A tyrosine on one of the target's helices offers a binder both an aromatic face and a hydroxyl group, close to an exposed strand edge. The target is a winged helix-turn-helix transcriptional regulator from Sulfitobacter, and the binder is a 92-residue miniprotein. All structures here are predictions, and the verdicts on binding are computed from them rather than measured.

The target sequence is: MLDDQDRRLLRYWQADPSLSPGELAERCGMTPGRAARRIARMEEAGVVEGLGAVINWSALGYSVEVSLRVTLDKTQGNAFDSFLAEARKVPEVIEVQTFLGRVDARLSIIARDMAHYQEIYRARILTLPHIADIEALMHVARIKSEETLPL

The starting binder is: SYYAEMRDLQNNLNPSDELVERVVRLFLTEFFGGMGLEVEEVRVGDIDRDGDILAIPGEARFKGSDEWRTANLYLQLIGDKWYLTYLEYSIH

Predicted complex (target, then binder):
């Protein structure tokens, strides 16, 4: 059963799926642990999945989802267009959003596991042009056959 | 060993702050290292324990930088084992 704080959490999260449990906690006036626990309960009840995605990527073998908030060095006039063109070429980037403000773009990335994500970052994200800053939120889904922390 | 420390945390229903901090240092070093970022130092803040959740505020400083970057972990106790559910971090 959802209470008023659960609905407030969902309202913020629906408006910005890239918010972390800590960021949601701050907006809702609770501790990060309390927010994460409420999120966990909502996942168990089937109210939410992953980073608010419509597609259940974990059922398709992708246990790691990452949302990257990217700030670009826009000293060159083509920085935005150049970055977007290259980002859209990365197969594991399933969504690219753009913004006007401190954050310039958000990339949604899927990976099979932690090691695959590390490889995607090194091989494809690190080489994207004009990155000035990255803030990331990684969600790790529990795959039924795996019982250990990711390495 | 690294693997042994990870297992110790995973299987401990009520881990000490010291054990959590040791594992977090090892995990963040390995995680960022695999991304090509060499960790020089890790700081772990006050662990937020709420039922079956560990919310672990952390920071990492990378070689060649004097800036501390966020690295917050969220673990959930499922059955009798702890699992990483979220990792929030900043870099560059």
């Amino acid at each position: 059963m959802l209470d008023d704080q659960d609905r407030r959490l969902l309202r913020y999260w629906q408006a910005d799926p890239s918010l972390s449990p800590g960021e949601l906690a701050e907006r809702c006036g609770m501790t990060p642990g309390r927010a994460a626990r409420r999120i966990a309960r909502m996942e168990e009840a089937g109210v939410v999945e992953g980073l608010g995605a419509v597609i259940n990527w974990s059922a398709l073998g992708y246990s790691v989802e990452v949302s990257l908030r990217v700030t670009l060095d826009k000293t060159q006039g083509n920085a935005f267009d150049s970055f977007l063109a290259e980002a859209r070429k990365v197969p594991e980037v399933i969504e690219v959003q753009t913004f006007l403000g401190r954050v310039d773009a958000r990339l949604s990335i899927i990976a099979r596991d932690m090691a695959h994500y590390q490889e995607i970052y090194r091989a494809r994200i690190l080489t994207l042009p004009h990155i000035a800053d990255i803030e990331a939120l990684m969600h790790v889904a529990r795959i039924k056959s795996e019982e250990t922390l990711p390495l | 060993s690294y693997y042994a420390e990870m297992r110790d945390l995973q299987n401990n229903l009520n881990p000490s702050d010291e054990l959590v901090e040791r594992v977090v240092r090892l995990f963040l070093t390995e995680f960022f290292g695999g991304m090509g970022l060499e960790v020089e130092e890790v700081r772990v803040g006050d662990i937020d324990r709420d039922g079956d959740i560990l919310a672990i505020p952390g920071e990492a400083r990378f070689k060649g930088s004097d800036e501390w970057r966020t690295a917050n972990l969220y673990l959930q106790l499922i059955g009798d084992k702890w699992y990483l559910t979220y990792l929030e971090y900043s870099i560059h």

That tyrosine is Tyr121, which shares its helix with Met114, Tyr117 and Gln118. The binder's second helix lies against this group, while its fifth strand pairs with the target's backbone from Ile134 to Val140. Each step alters the binder and is compared with the reference, the best design so far.

The first step puts tyrosine in place of Leu37, and the design is predicted to bind better. The leucine, in a binder loop, has no steady contact with the target. The tyrosine packs against the target's Tyr121 and hydrogen bonds to it, so its longer reach and its hydroxyl probably account for the gain. Binder Ile53 also picks up contact with the target's Gly33. This design becomes the reference.

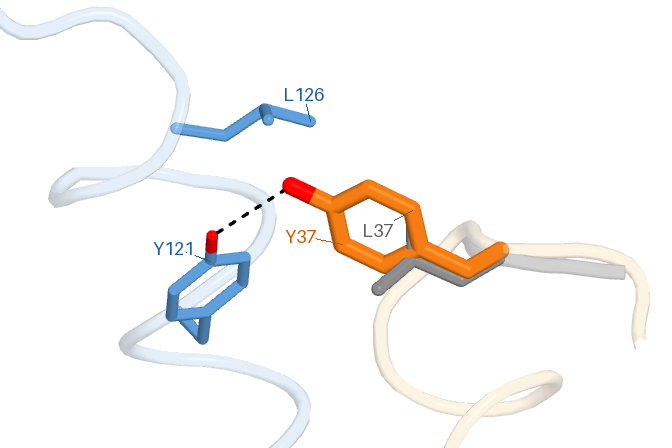
Tyrosine in place of Leu37 near target Tyr121 and Leu126, with the old side chain gray, the new one orange and target residues blue. The close-ups each come from a single predicted structure, whose polar contacts are dashed; some don't hold up in repeat predictions, and the text doesn't count them.

With serine in place of Met35 and methionine in place of Tyr83, the binder is far less likely to bind, by the model. In the reference, Met35 reaches from the second helix to the target's Tyr117, Gln118 and Tyr121, and Tyr83 rests on the target's Arg142. The variant cannot be placed reliably and is discarded. A small, polar serine would leave the aromatic patch uncovered, although either change could be responsible.

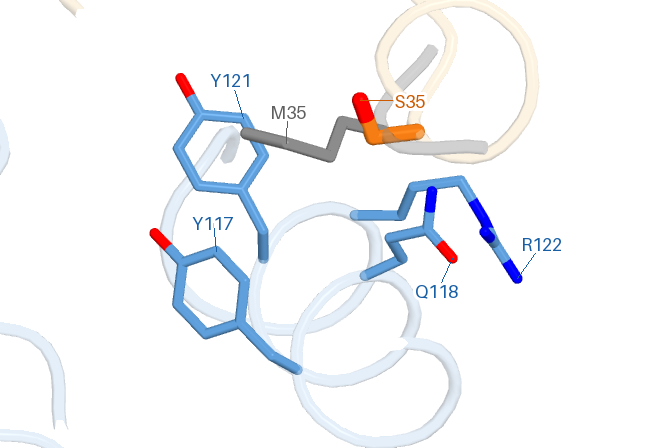
Serine in place of Met35, laid onto the earlier pose beside target Tyr117, Gln118 and Tyr121.

Tryptophan in place of Phe31, together with serine in place of Leu87, is predicted to bind much worse. Phe31 nestles among the target's Met114, Tyr117, Gln118 and Met138, and Leu87 touches the same Met138 from the fifth strand. No dependable complex emerges, and the reference stands. The larger ring may crowd this site, or the serine may strip away its nonpolar cover.

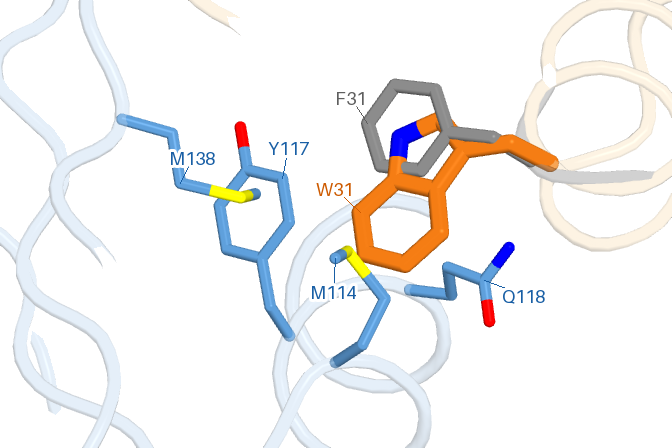
Tryptophan in place of Phe31, laid onto the earlier pose among target Met114, Tyr117, Gln118 and Met138.

The next step puts tyrosine in place of Met35 and leucine in place of Tyr74, and predicted binding falls sharply. Tyr74, on the fourth strand, had packed on the target's Pro21, Pro32 and Ala36 and hydrogen bonded to the backbone of Gly22. The variant's position is uncertain, and both changes are dropped. A rigid ring may not fit where the flexible Met35 did, but its effect cannot be separated from the loss of Tyr74.

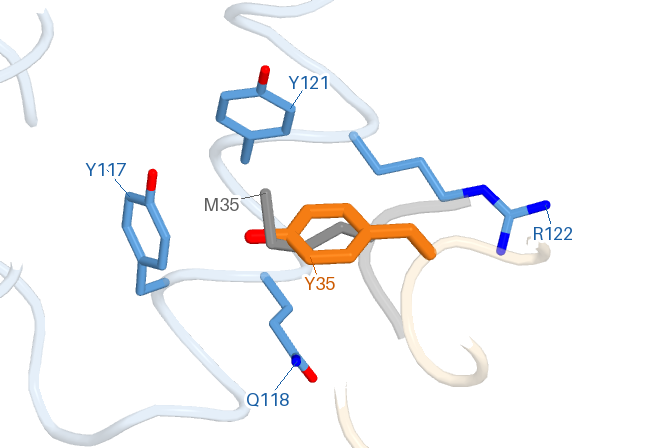
Tyrosine in place of Met35, with target Tyr117, Gln118, Tyr121 and Arg122.

Tyrosine in place of Met6 leaves predicted binding about the same. The methionine, on the first helix, touches the target's terminal Leu151, whereas the tyrosine finds no lasting partner. Binder Tyr74 also slips off the target's Ala36. These contacts appear to matter little, and the reference is retained.

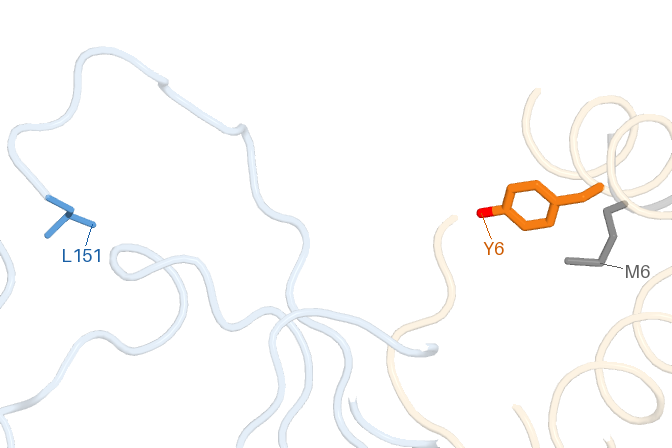
Tyrosine in place of Met6, with target Leu151.

Given glutamate in place of Tyr74 and valine in place of Thr85, the design is about as likely to bind, by the model. Valine keeps the backbone pairing with the target's Val140, as suits another strand-favoring residue. Glutamate gives up all of Tyr74's contacts, and binder Asp48 and Asp50 lose contacts at the target's Thr31 and Gly33, while binder Glu88 gains one with Leu137. Neither change is kept. Tyr74 thus seems dispensable, which points to Tyr35 as the likelier cause of the earlier drop.

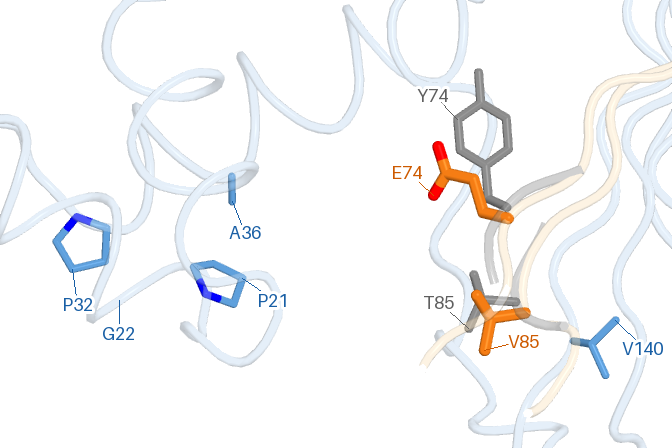
Glutamate in place of Tyr74 and valine in place of Thr85, with target Pro21, Gly22, Pro32, Ala36 and Val140.

Methionine in place of Leu9 and glutamate in place of Gln10 make no appreciable difference to predicted binding. Leu9 only grazes the target's Leu151, and Gln10 lies on Leu149 and Pro150; neither replacement holds a contact. Binder Met6 and Phe27 also leave Leu151, and Leu87 no longer packs on the target's Met138. The target's tail again looks like a minor contributor, and the reference stays.

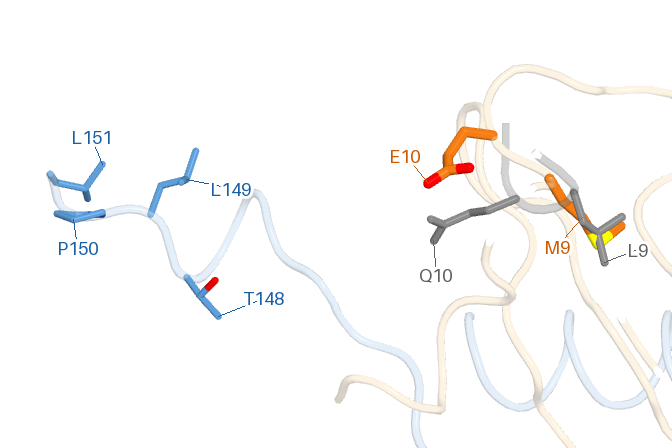
Methionine in place of Leu9 and glutamate in place of Gln10, beside the target's tail from Thr148 to Leu151.

A variant with isoleucine in place of Tyr37 and glutamate in place of Tyr83 is predicted to bind about equally well. Isoleucine still packs on the target's Tyr121 but cannot hydrogen bond to it, which suggests that packing supplies much of the benefit at position 37. Glu83 forms no stable contact where the tyrosine lay on the target's Arg142, and binder Phe27 parts from Leu151. The changes are set aside.

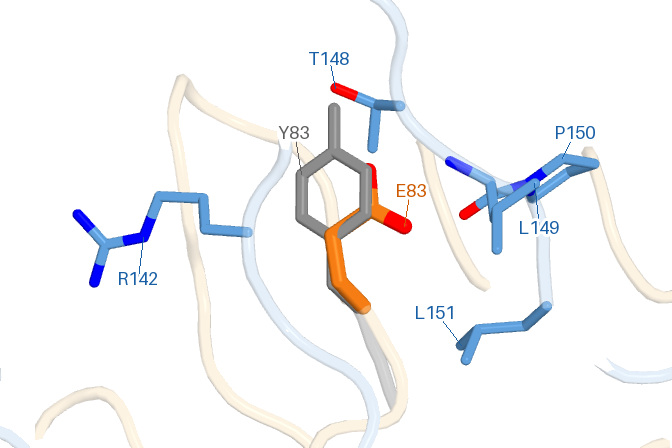
Glutamate in place of Tyr83, with target Arg142 and Thr148 to Leu151.

Isoleucine in place of Tyr89 makes the design much less likely to bind, by the model. This fifth-strand position keeps its backbone pairing and packing with the target's Ala136, but the hydrogen bond to the target's Tyr117 disappears. The binder's second helix loosens too: Phe27 loses Met114, Glu30 loses Gln118 and Met35 loses Tyr117. The tyrosine apparently ties the strand pairing to the helical contact, a job for which isoleucine is too short and lacks a hydroxyl. Tyr89 stays.

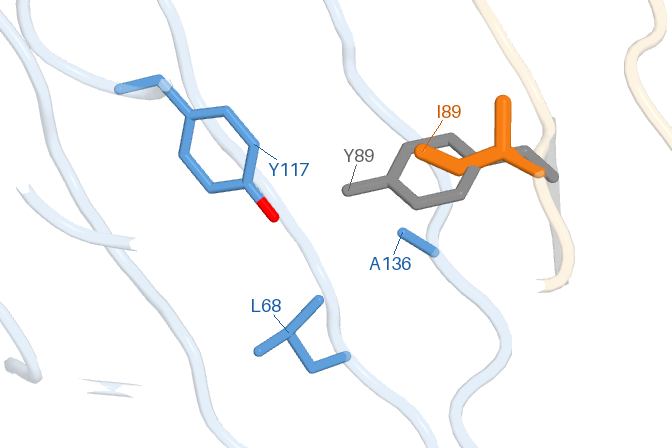
Isoleucine in place of Tyr89, with target Leu68, Tyr117 and Ala136.

Leucine in place of Met35, combined with valine in place of Ile91, is predicted to bind better. Leucine covers the same target residues as methionine, Tyr117, Gln118 and Tyr121. Valine keeps the pairing and packing with the target's Ile134 but no longer reaches Tyr121. The contacts do not explain the gain, though the less flexible leucine may settle at lower cost. Both changes enter the reference.

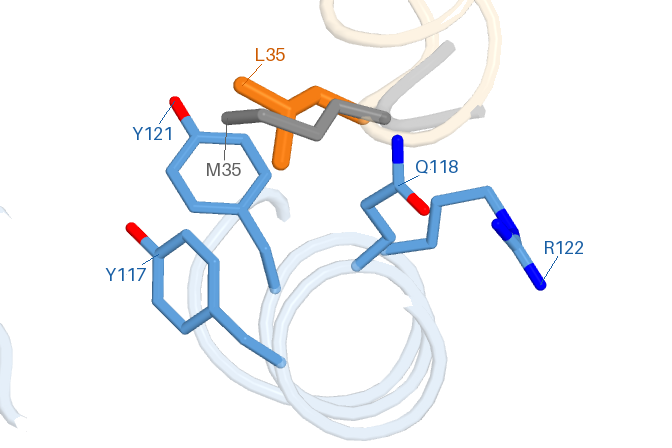
Leucine in place of Met35, with target Tyr117, Gln118, Tyr121 and Arg122.

When the binder has serine in place of Leu35 and alanine in place of Glu88, it is predicted to bind far worse. Glu88 had hydrogen bonded to the target's Ser20, despite lying near the like-charged Glu23. The model finds no trustworthy arrangement, and the pair is rejected. Serine at position 35 has now accompanied a collapse with different companion changes, which suggests, without isolating it, a need for nonpolar bulk against the target's tyrosines.

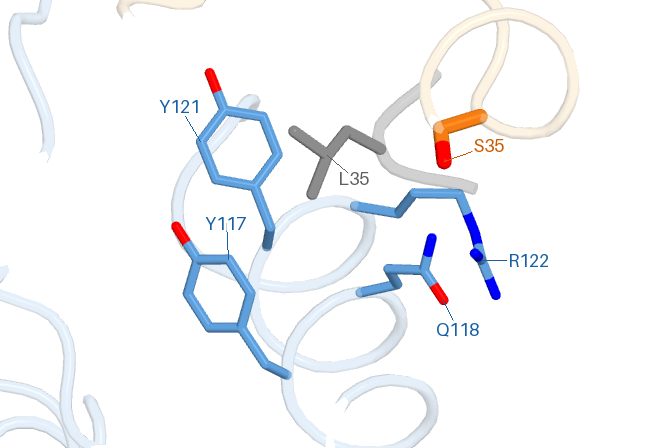
Serine in place of Leu35, laid onto the earlier pose beside target Tyr117, Gln118 and Tyr121.

Glutamate in place of Tyr83 and glutamate in place of Tyr86 yield a design that is more likely to bind, by the model. Tyr83, by now just brushing the target's Glu146 and Leu149, gives way to a salt bridge with Arg142. Glu86 keeps contact with the target's His139 but sheds the tyrosine's packing on Pro21 and Leu137 and its hydrogen bond to Glu43. Binder Leu84 also leaves the target's Val140. The salt bridge plausibly helps, but Glu83 formed none when tried earlier, so it may depend on Glu86 or other intervening changes. This becomes the reference.

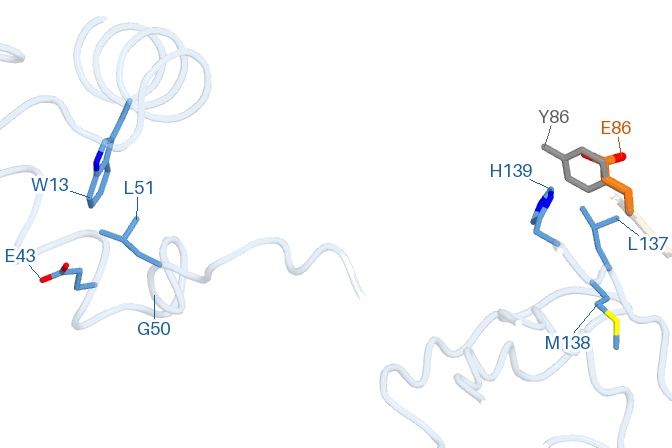
Glutamate in place of Tyr86, with target residues including Glu43, Leu137 and His139.

With valine in place of Ile53, predicted binding is essentially unchanged. This third-strand position touched the target's Ala36 and Arg37 at the start, but neither side chain now engages the target. Trimming it has little to act on, and isoleucine remains.

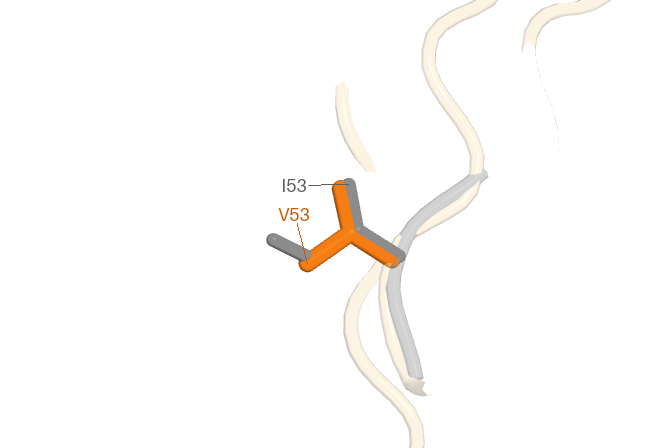
Valine in place of Ile53, with no target residue near enough to draw.

Alanine in place of Leu26, along with valine in place of Ile53, is likewise about as likely to bind, by the model. Position 26 belongs to the second helix but, like position 53, has no regular contact with the target before or after. The reference is unaltered.

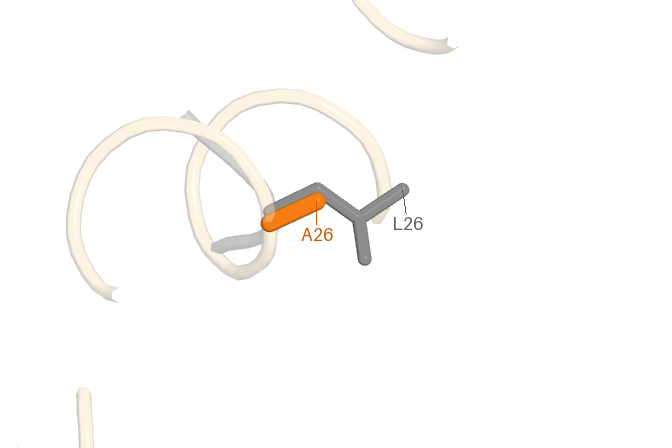
Alanine in place of Leu26, with no target residue within drawing range.

A design carrying methionine in place of Phe31 and lysine in place of Glu83 is predicted to bind worse. Methionine keeps the packing on the target's Met114 and the backbone hydrogen bond to Gln118, but loses the ring's packing on Tyr117, Gln118 and Met138. Lysine cannot form a salt bridge with the target's Arg142, which is also positive, and binder Glu86 comes away from His139. Either change could explain the decline, and neither is adopted.

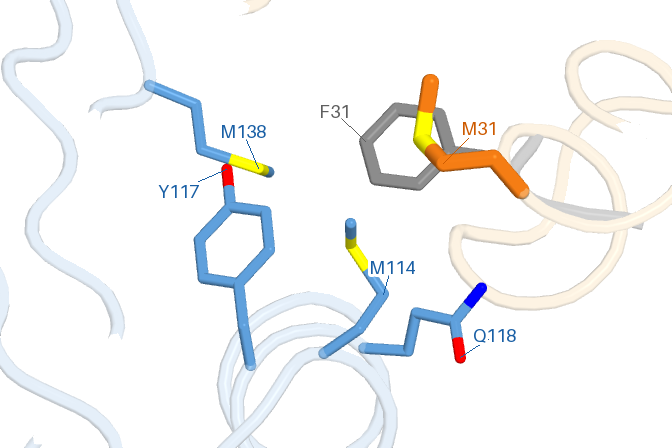
Methionine in place of Phe31, with target Met114, Tyr117, Gln118 and Met138.

The best design overall carries Leu35, Tyr37, Glu83, Glu86 and Val91. It has a confidently modelled interface and is predicted to bind far better than the start.

Its sequence is: SYYAEMRDLQNNLNPSDELVERVVRLFLTEFFGGLGYEVEEVRVGDIDRDGDILAIPGEARFKGSDEWRTANLYLQLIGDKWELTELEYSVH

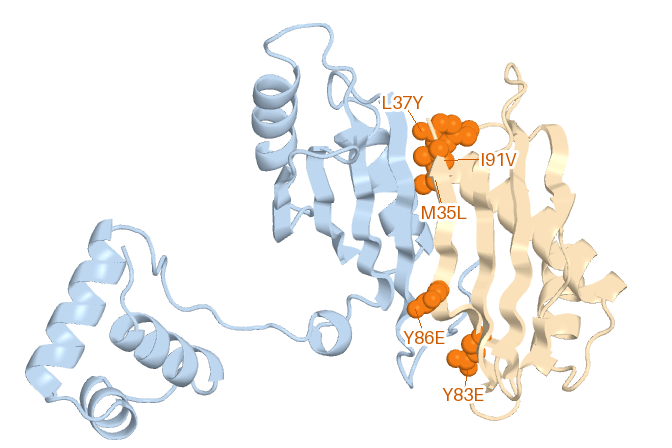
The final complex, with the target pale blue, the binder pale orange and the changed side chains as orange spheres.

The predictions favor a binder that pairs its backbone with the target's Val140, Met138, Ala136 and Ile134 through positions 85, 87, 89 and 91, while covering the neighboring helix. They favor phenylalanine at 31 between the target's Met114, Tyr117 and Met138, a medium nonpolar residue such as leucine at 35, and a side chain at 37, such as tyrosine, that reaches the target's Tyr121. Tyrosine at 89, bonded to the target's Tyr117, has the clearest individual support. Glutamates at 83 and 86 are favored as a pair, facing the target's Arg142 and His139, whereas contacts with the target's tail and around Pro32 seem optional.

The predictions argue against isoleucine at 89. On the weaker evidence of paired changes, they also disfavor serine or tyrosine at 35, tryptophan or methionine at 31, serine at 87 and a positive charge at 83.